A tryptophan on a loop, offering its broad indole ring to a partner, is the signature of this site. It is one of several tryptophans on the binding surface of the target, an actinomycete protein containing a mycothiol-dependent maleylpyruvate isomerase metal-binding domain.

Target sequence: MRDPDHTDLDQARHAAATVLAAHLDADWSVPAGPLDWTCRDTAAHIAHDLLAYAGQVAAAPDDAYLPCDLTVRPDATVAQILQIMTASGGLLSVALAAAGPELRAWHWGPCDPSGFAAMGMAETLLHTHDITQGLGVVWTIPADLAMLVLHRLFPDAPGGDPPAVLLWCTGRGELPGHPRRTDWSWRAARP

Starting minibinder, 63 residues: MPRYPEEGYEEAKEELQEQIQELWREFKREFGDDPSDDEIEEVLEQIRELQREFLKEFPYALS

Co-folded model of the target and the binder:
Amino acid sequence: MRDPDHTDLDQARHAAATVLAAHLDADWSVPAGPLDWTCRDTAAHIAHDLLAYAGQVAAAPDDAYLPCDLTVRPDATVAQILQIMTASGGLLSVALAAAGPELRAWHWGPCDPSGFAAMGMAETLLHTHDITQGLGVVWTIPADLAMLVLHRLFPDAPGGDPPAVLLWCTGRGELPGHPRRTDWSWRAARP
Amino acid sequence: MPRYPEEGYEEAKEELQEQIQELWREFKREFGDDPSDDEIEEVLEQIRELQREFLKEFPYALS
């Protein structure tokens, strides 16, 4: 199994954009699945984290996140928030495409480009899952993309159906024969 | 950062970030330029433990 790169991130971005853009007329003020956040605010959070990762890759800070935050204006529509998510994901994709494999940037430890690609995919796919749960939309994380996230971020993950295993690893689902997860982490750092 | 309905979340996240940065600064102070692979893995596991404690309270948050 190879590490994910910007082309895998782009596939995740496309899958998320496709399902989310099809439901702009839904009530995005409902909670995103099990989250205390609305679907609208969850989409804004995806945009924020993708931009934060882009900044980390581009600037390669050694020991901190850059001291800035993306704030979506209160009057932004869902369609405009999806445009911001497109911009943030596109900037991360370009930064990853330009990054050499020796790059290390801070993500609570030194992290390489494949880690930021995998985290960007996880942010996009898992929070899109949360939003679709809130909107009552049937949607499954693409299995090949879930497998790449598991390979890079959850090396100790059990075998099984990749979307179901990824949901279990992140406290979102049940997996037969495994205790329910209530305290999880991912392995992003790669010194 | 988008506003979330939980003010406790933002404060807890900021505290987690400060704890991790302090732990990393202490590690760098102690082992400087040439930590072993085992020393690096030990501090990364300590960081992951702090992240797991945060996720007990906010289990669906990604960051």
């Amino acid at each position: 199994m190879r590490d994910p790169d910007h082309t895998d991130l782009d596939q995740a971005r496309h899958a998320a954009a496709t399902v989310l853009a099809a439901h702009l007329d839904a009530d995005w003020s409902v909670p995103a699945g099990p989250l205390d956040w609305t679907c609208r605010d969850t989409a804004a959070h995806i945009a924020h984290d993708l931009l934060a990762y882009a900044g980390q890759v581009a600037a390669a800070p050694d020991d901190a996140y850059l001291p800035c935050d993306l704030t979506v204006r209160p009057d932004a529509t869902v369609a405009q928030i999806l445009q911001i998510m497109t911009a943030s994901g596109g900037l991360l994709s370009v930064a990853l495409a330009a990054a050499g494999p020796e790059l290390r940037a801070w993500h609570w430890g030194p992290c390489d480009p494949s880690g930021f690609a995998a985290m960007g995919m996880a942010e996009t796919l898992l929070h899109t899952h949360d939003i679709t749960q809130g909107l009552g939309v049937v949607w499954t994380i693409p299995a090949d993309l879930a497998m790449l996230v598991l390979h890079r971020l959850f090396p100790d993950a059990p075998g099984g159906d990749p979307p179901a295993v990824l949901l279990w690893c992140t406290g979102r689902g049940e997996l037969p024969g495994h205790p329910r997860r209530t305290d999880w982490s991912w392995r992003a750092a790669r010194p | 950062m988008p506003r979330y309905p939980e003010e406790g979340y933002e404060e807890a996240k900021e505290e987690l970030q400060e704890q991790i940065q302090e732990l990393w600064r202490e590690f760098k102070r102690e082992f400087g330029d040439d930590p072993s692979d085992d020393e690096i893995e030990e501090v990364l596991e300590q960081i992951r433990e702090l992240q797991r404690e945060f996720l007990k309270e906010f289990p669906y948050a990604l960051s």

Every structure and outcome here reflects a computed picture of the interface, and none comes from an experiment.

The binder lays two helices across the target's Trp108 and the stretch from Asp183 to Pro191. Its N-terminal loop lies by the target's Trp37, and its C-terminal tail reaches Glu123 and His127. Each round makes several substitutions in the baseline, the best design so far.

The opening round combines P2T, Y9R and Y60L. Binder Pro2 has no steady partner, Tyr9 rests on target Trp37, and tail residue Tyr60 lies against target Pro34, Leu35 and Arg172, hydrogen-bonding to the last through its backbone. Under these substitutions, predicted binding is essentially unaffected, and the baseline stays. Leu60 keeps Pro34 and Leu35 but loses Arg172, while Arg9 trades ring packing for a salt bridge to target Asp36. Gains and losses may cancel.

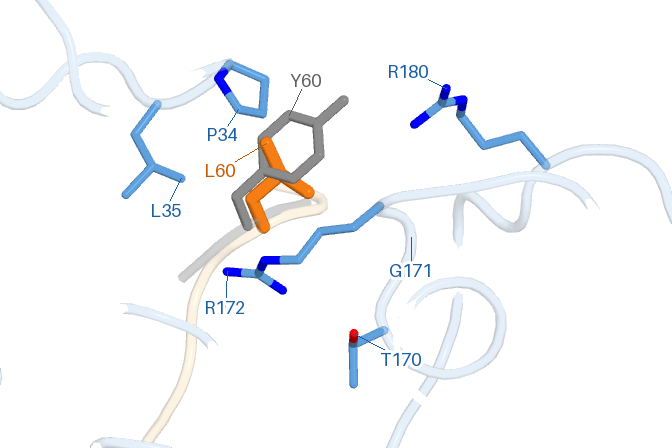
Y60L near target Pro34, Leu35 and Arg172, with the old side chain gray, the new one orange and target residues blue. Throughout, dashed lines are the polar contacts of just the one model drawn; the description keeps to bonds found in a majority of the models.

Next come K13R, Q21E and Q51H. In the binder's first helix, Lys13 is free and Gln21 grazes target Asp63, Ala64 and Trp108; in the second, Gln51 grazes Trp108 and Trp184. The change seems to help predicted binding, and the variant becomes the baseline. The new residues touch little, though binder Ile20 now reaches target Trp106. A better-seated helix is possible, but the contacts do not really explain the gain.

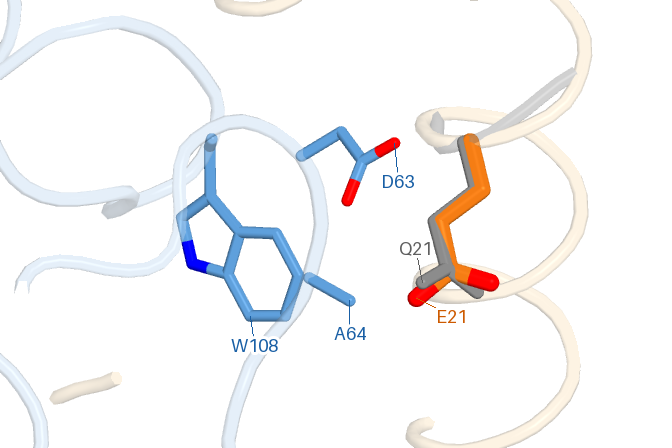
Q21E beside target Asp63, Ala64 and Trp108.

R52Q, Y60F and L62T involve Tyr60 and two other well-engaged binder residues. Arg52 lies along target Asp183, Trp184 and Ser185, hydrogen-bonding to the serine, while Leu62 nestles among Glu123, Leu126, His127, Trp184 and Trp186. The verdict: the variant is predicted to bind much worse. Thr62 hydrogen-bonds to Glu123 but no longer reaches Leu126 or His127, Gln52 loses Ser185, and Phe60 loses the tyrosine's hydrogen bonds. An underfilled pocket at 62 is one plausible cause.

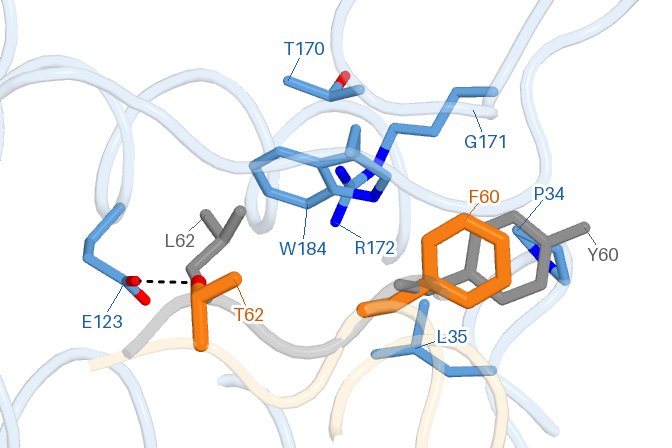
Y60F and L62T among target Pro34, Leu35, Glu123, Arg172 and Trp184.

R3Q, L44M and L62Q revisit that pocket. Besides Leu62, they replace binder Arg3, which brushes target Asp41, and Leu44, which covers Ala189 and Arg190. Computed for this trio: far weaker binding. The binder shifts, Met44 moves to Pro191, and Gln62 keeps the tryptophans while losing Glu123, Leu126 and His127. Both polar replacements give up part of the pocket, suggesting that it prefers a hydrocarbon side chain.

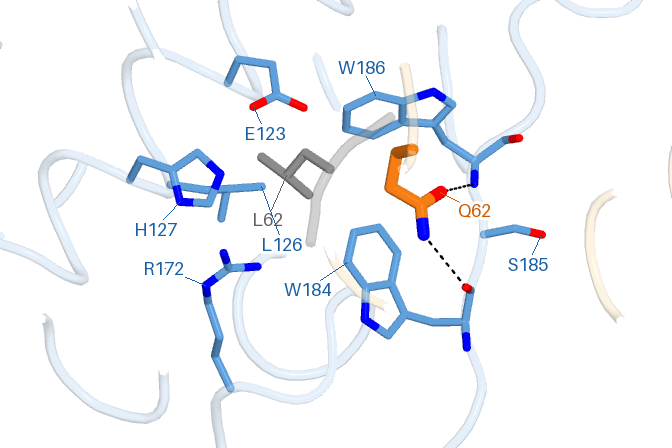
L62Q with target Glu123, Leu126, His127, Trp184 and Trp186.

I20Y, D37N and R48N span both helices. Binder Ile20 sits against target Trp106 and Trp108, Asp37 against Pro191, and Arg48 against Ser185 and the like-charged Arg187. In the modelled complex, the variant binds far less favorably than the baseline. No reliable placement emerges, so there are no new contacts to read. Tyrosine may be too bulky beside the indoles, though the other substitutions could also be responsible.

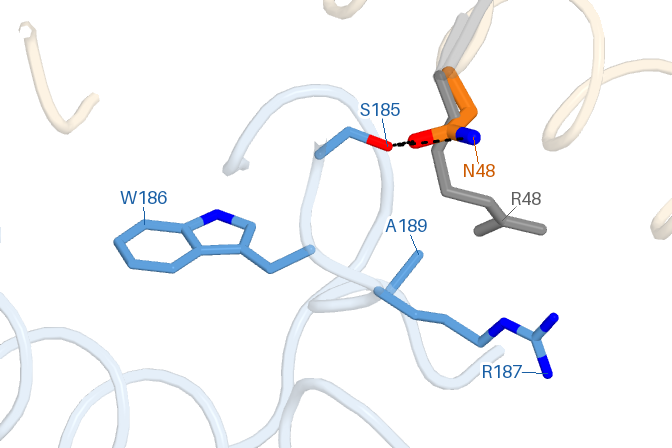
R48N near target Ser185, Trp186 and Arg187.

P5S, Y9F and Y60G alter both ends of the binder. Pro5 touches target Asp36 and Trp37, Tyr9 now only skims Trp37, and Tyr60 holds its patch around Arg172. Predicted affinity comes out far behind the baseline, and the binding position is uncertain. Loosening both ends together might be costly, but no contacts are available to support that explanation.

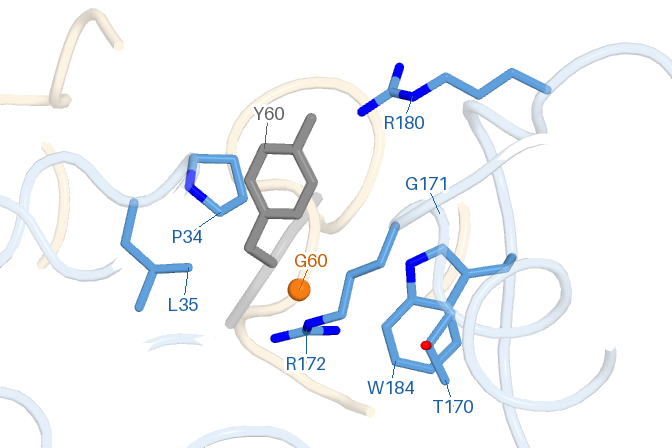
Y60G, superimposed on the earlier pose, near target Pro34, Leu35 and Arg172.

R48E, L55T and Y60E replace binder Arg48 beside target Arg187, Leu55 on Trp184, and Tyr60 by Arg172. Under these substitutions, binding is predicted to be much worse. Glu48 does form a salt bridge with Arg187, but the binder moves. Thr55 exchanges packing on Trp184 for a hydrogen bond to its backbone, and Glu60 ends up beside the target's like-charged Asp36. One attractive charge pair apparently cannot offset the other disturbances.

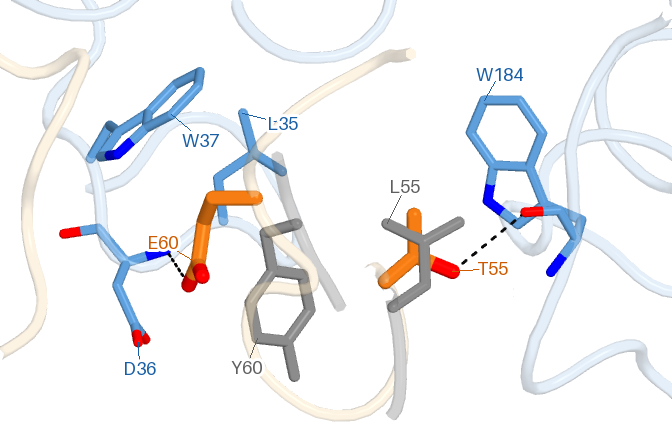
Y60E and L55T with target Leu35, Asp36, Trp37 and Trp184, the old binder overlaid on the new pose.

With M1Q, R52K and K56I, the binder residues replaced are Met1, which touches target His48 and bonds backbone to backbone with Leu70; Arg52, along Asp183 to Ser185; and Lys56, on Asp183. The change seems to hurt predicted binding badly, leaving no dependable pose. Lysine keeps the charge at 52 but lacks arginine's flat, hydrogen-bonding guanidinium group, and isoleucine removes a positive charge beside Asp183. Either could matter, as could losing Met1.

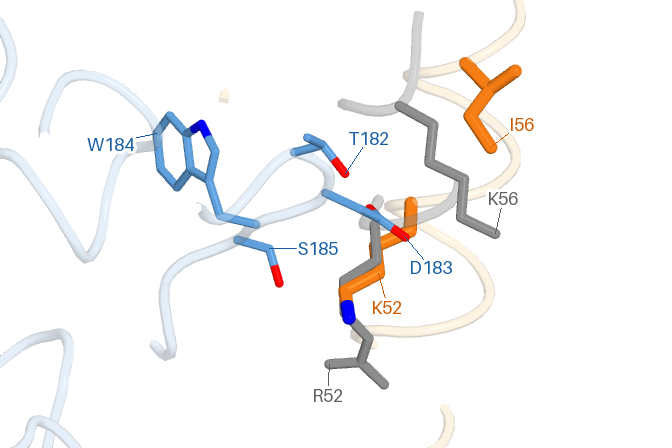
R52K and K56I beside target Asp183, Trp184 and Ser185.

E21R, E41N and Y60F follow. Binder Glu21 lightly touches target Asp63 and Ala64, Glu41 forms a salt bridge with Arg187, and Tyr60 lies by Arg172. The result is a variant expected to bind much worse. The pose changes: Arg21 engages Asp63 and Trp106, but Asn41 scarcely meets Arg187, and Phe60 leaves Arg172. The broken salt bridge and displaced tail may outweigh what the arginine adds.

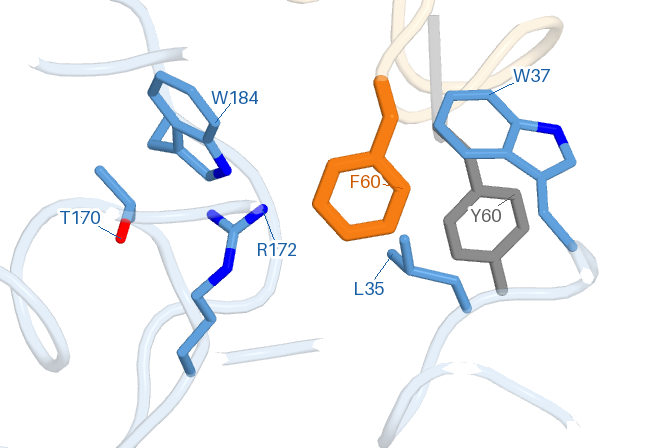
Y60F with target Leu35, Trp37 and Arg172, the old binder overlaid on the new pose.

P2S, S36T and Y60G all fall in binder loops. Pro2 now touches target Ala44, Ser36 has no lasting contact, and Tyr60 covers Pro34, Leu35 and Arg172. Computed for this set: roughly unaltered binding, so the baseline stands. Ser2 bonds to the backbone of target Asp36, and Gly60 keeps the backbone hydrogen bond to Arg172. The tyrosine ring appears dispensable here, so its removal alone is unlikely to explain the earlier loss with glycine.

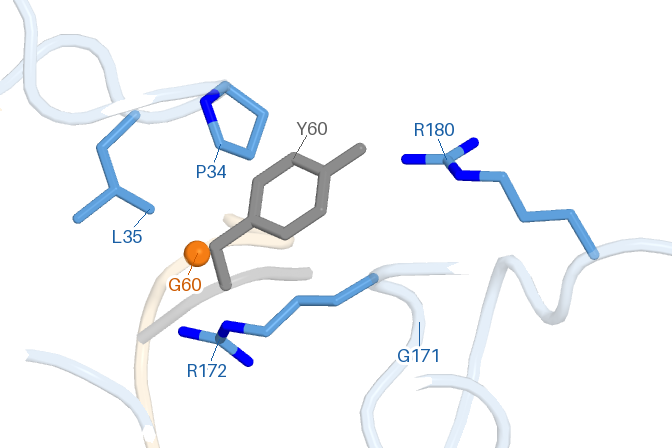
Y60G near target Pro34, Leu35 and Arg172.

E10Y, L16A and Q17W lie in the binder's first helix, where Glu10 and Leu16 have no steady partners and Gln17 rests on target Trp108. In the modelled complex, the variant binds more favorably, and it becomes the baseline. Trp17 keeps Trp108 and adds packing and a hydrogen bond to target Tyr65, which binder Ile20 also reaches. Tyr10 meets target Asp69, and binder Arg13 forms a salt bridge with it. The wider aromatic cluster and the removal of an acid near Asp69 are both plausible contributors.

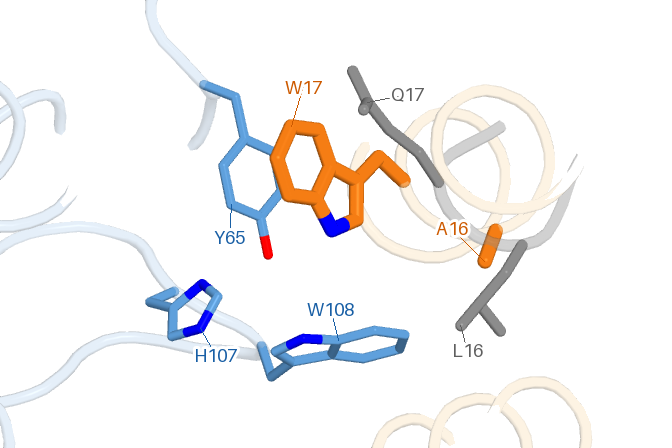
Q17W and L16A beside target Tyr65, His107 and Trp108.

E6L, W17Y and Y60G replace binder Glu6, close to the like-charged target Asp36; Trp17, on Tyr65 and Trp108; and Tyr60, by Arg172. Predicted affinity comes out about even, and the baseline is kept. Tyr17 packs on both rings without the hydrogen bond, Leu6 finds target Trp37 and His45, and Gly60 retains its backbone bond. Aromatic packing may be what matters at 17, although Leu6 could be masking a cost.

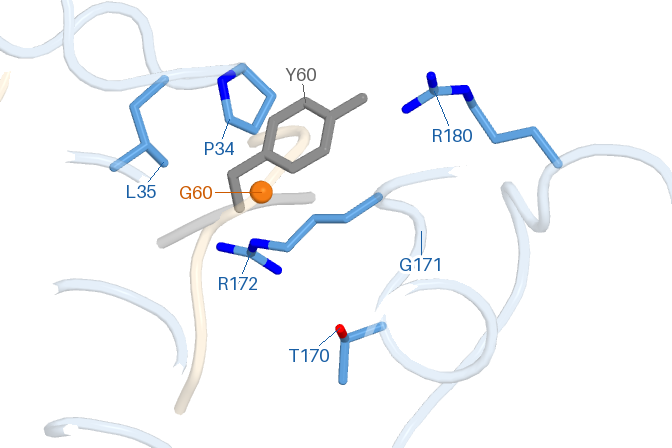
Y60G with target Pro34, Leu35, Arg172 and Arg180.

The next set is P5E, R52L and F54V. Binder Pro5 lies on target Trp37, Phe54 lies on Trp108, and Arg52 now forms a salt bridge with Asp183. Under these substitutions, predicted binding is much worse. Glu5 and Val54 lose their partners, Leu52 packs without a salt bridge, and several binder contacts with target Tyr65 disappear. Valine is probably too short to reach Trp108, and every replacement of Arg52 has accompanied a steep decline.

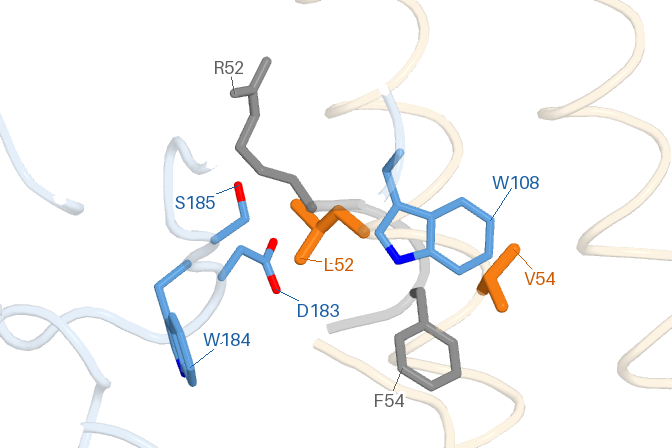
R52L and F54V with target Trp108, Asp183, Trp184 and Ser185.

Y9N, R13E and A16G return to the first helix. Binder Tyr9 packs on target Trp37 and His45, Arg13 pairs with Asp69, and Ala16 skims Trp108. The change seems to hurt predicted binding severely. None of the new residues holds a contact, and the binder is displaced. Glutamate would be expected to repel Asp69, and glycine tends to destabilize helices, so the whole segment may be loosened.

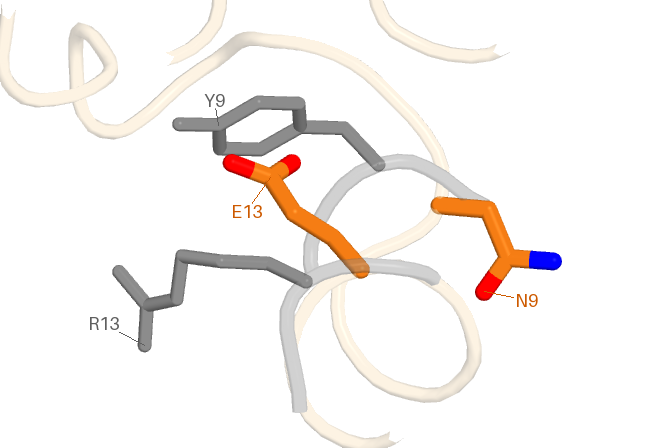
Y9N and R13E, the old binder overlaid on the new pose, with no target residue close enough to draw.

R3K, P5S and Y60G replace binder Arg3, grazing target Asp41; Pro5, on Trp37; and Tyr60, by Arg172. This variant is predicted to bind about the same, and the baseline remains. Lys3 meets target Asp36, binder Tyr4 picks up Asp36 and Trp37, and Gly60 keeps its backbone bond, while the salt bridges from binder Arg13 and Glu41 lapse. Tolerance of P5S with Y60G casts suspicion on Y9F in the earlier trio, but the baseline has changed since, and Y9R was tolerated.

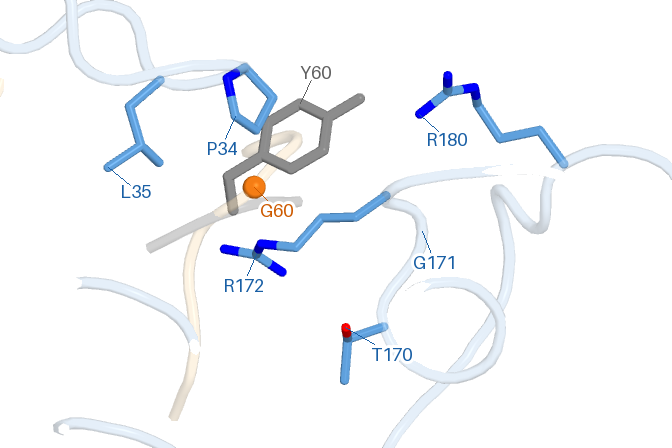
Y60G beside target Pro34, Leu35, Gly171 and Arg172.

Y4F, I20L and F54D involve binder Tyr4, just touching target Asp41; Ile20, against Tyr65, Trp106 and Trp108; and Phe54, on Trp108. Computed for the three together: far weaker binding, with no trustworthy arrangement of the complex. Aspartate puts a charge where a ring met an indole, a likely penalty, and leucine's different branching may fit less well at 20.

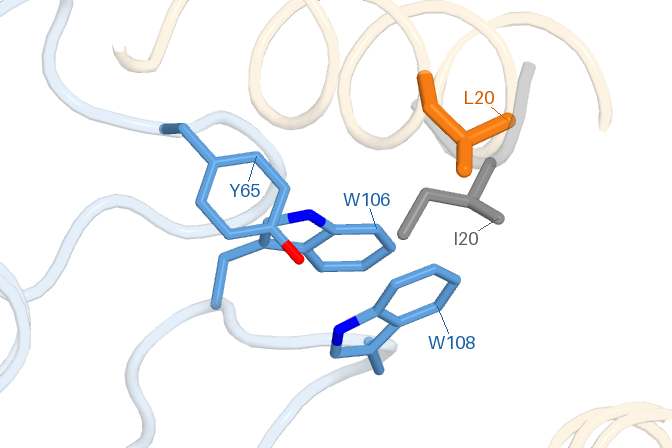
I20L, superimposed on the earlier pose, among target Tyr65, Trp106 and Trp108.

I20V, E21K and E45M replace binder Ile20 in that same cluster; Glu21, which now packs on target Ala64 and Tyr65 and bonds to the latter's backbone; and the unengaged Glu45. In the modelled complex, the variant binds less favorably than the baseline. Val20 keeps both tryptophans but loses Tyr65, Lys21 moves to target Asp63, and Met45 remains free. A weaker hold on Tyr65 is the likeliest reason.

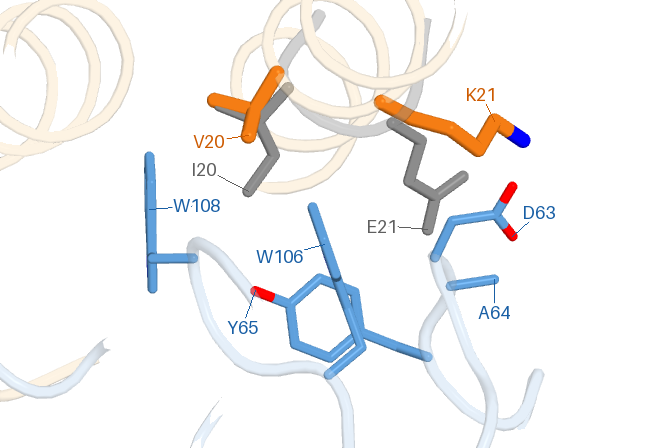
I20V and E21K with target Asp63, Ala64, Tyr65, Trp106 and Trp108.

The best design overall carries K13R, Q21E and Q51H together with E10Y, L16A and Q17W. It is predicted to bind far better than the start, with a confidently modelled interface.

Final sequence: MPRYPEEGYYEAREEAWEQIEELWREFKREFGDDPSDDEIEEVLEQIRELHREFLKEFPYALS

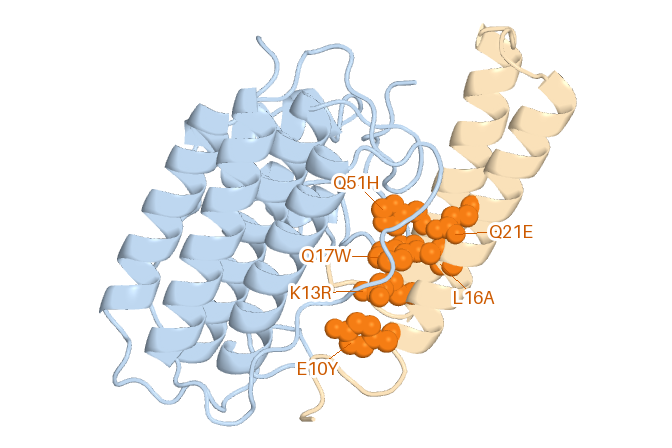
The whole final complex, with the target pale blue, the binder pale orange and side chains that differ from the start as orange spheres.

Because the substitutions come in groups, the preferences of individual positions remain inferences. The predictions favor a binder that covers the target's Tyr65, Trp106 and Trp108 with an aromatic residue at 17, isoleucine at 20 and phenylalanine at 54, supported by Glu21. They also favor binder Leu62 in the pocket by target Leu126 and His127, and Leu55 on Trp184. Around these contacts, the preferred charges are binder Arg52 and Lys56 by target Asp183, Arg13 by Asp69, and Glu41 by Arg187, though the last two bridges can lapse without a net predicted cost.

The binder's N-terminal loop allows some variation, and position 60 can accept leucine or glycine, although variants with phenylalanine or glutamate there fare poorly. The predictions argue against polar residues at 62, a change of size or branching at 20, a small or charged residue at 54, an acid at 13, and any of the tested replacements for Arg52.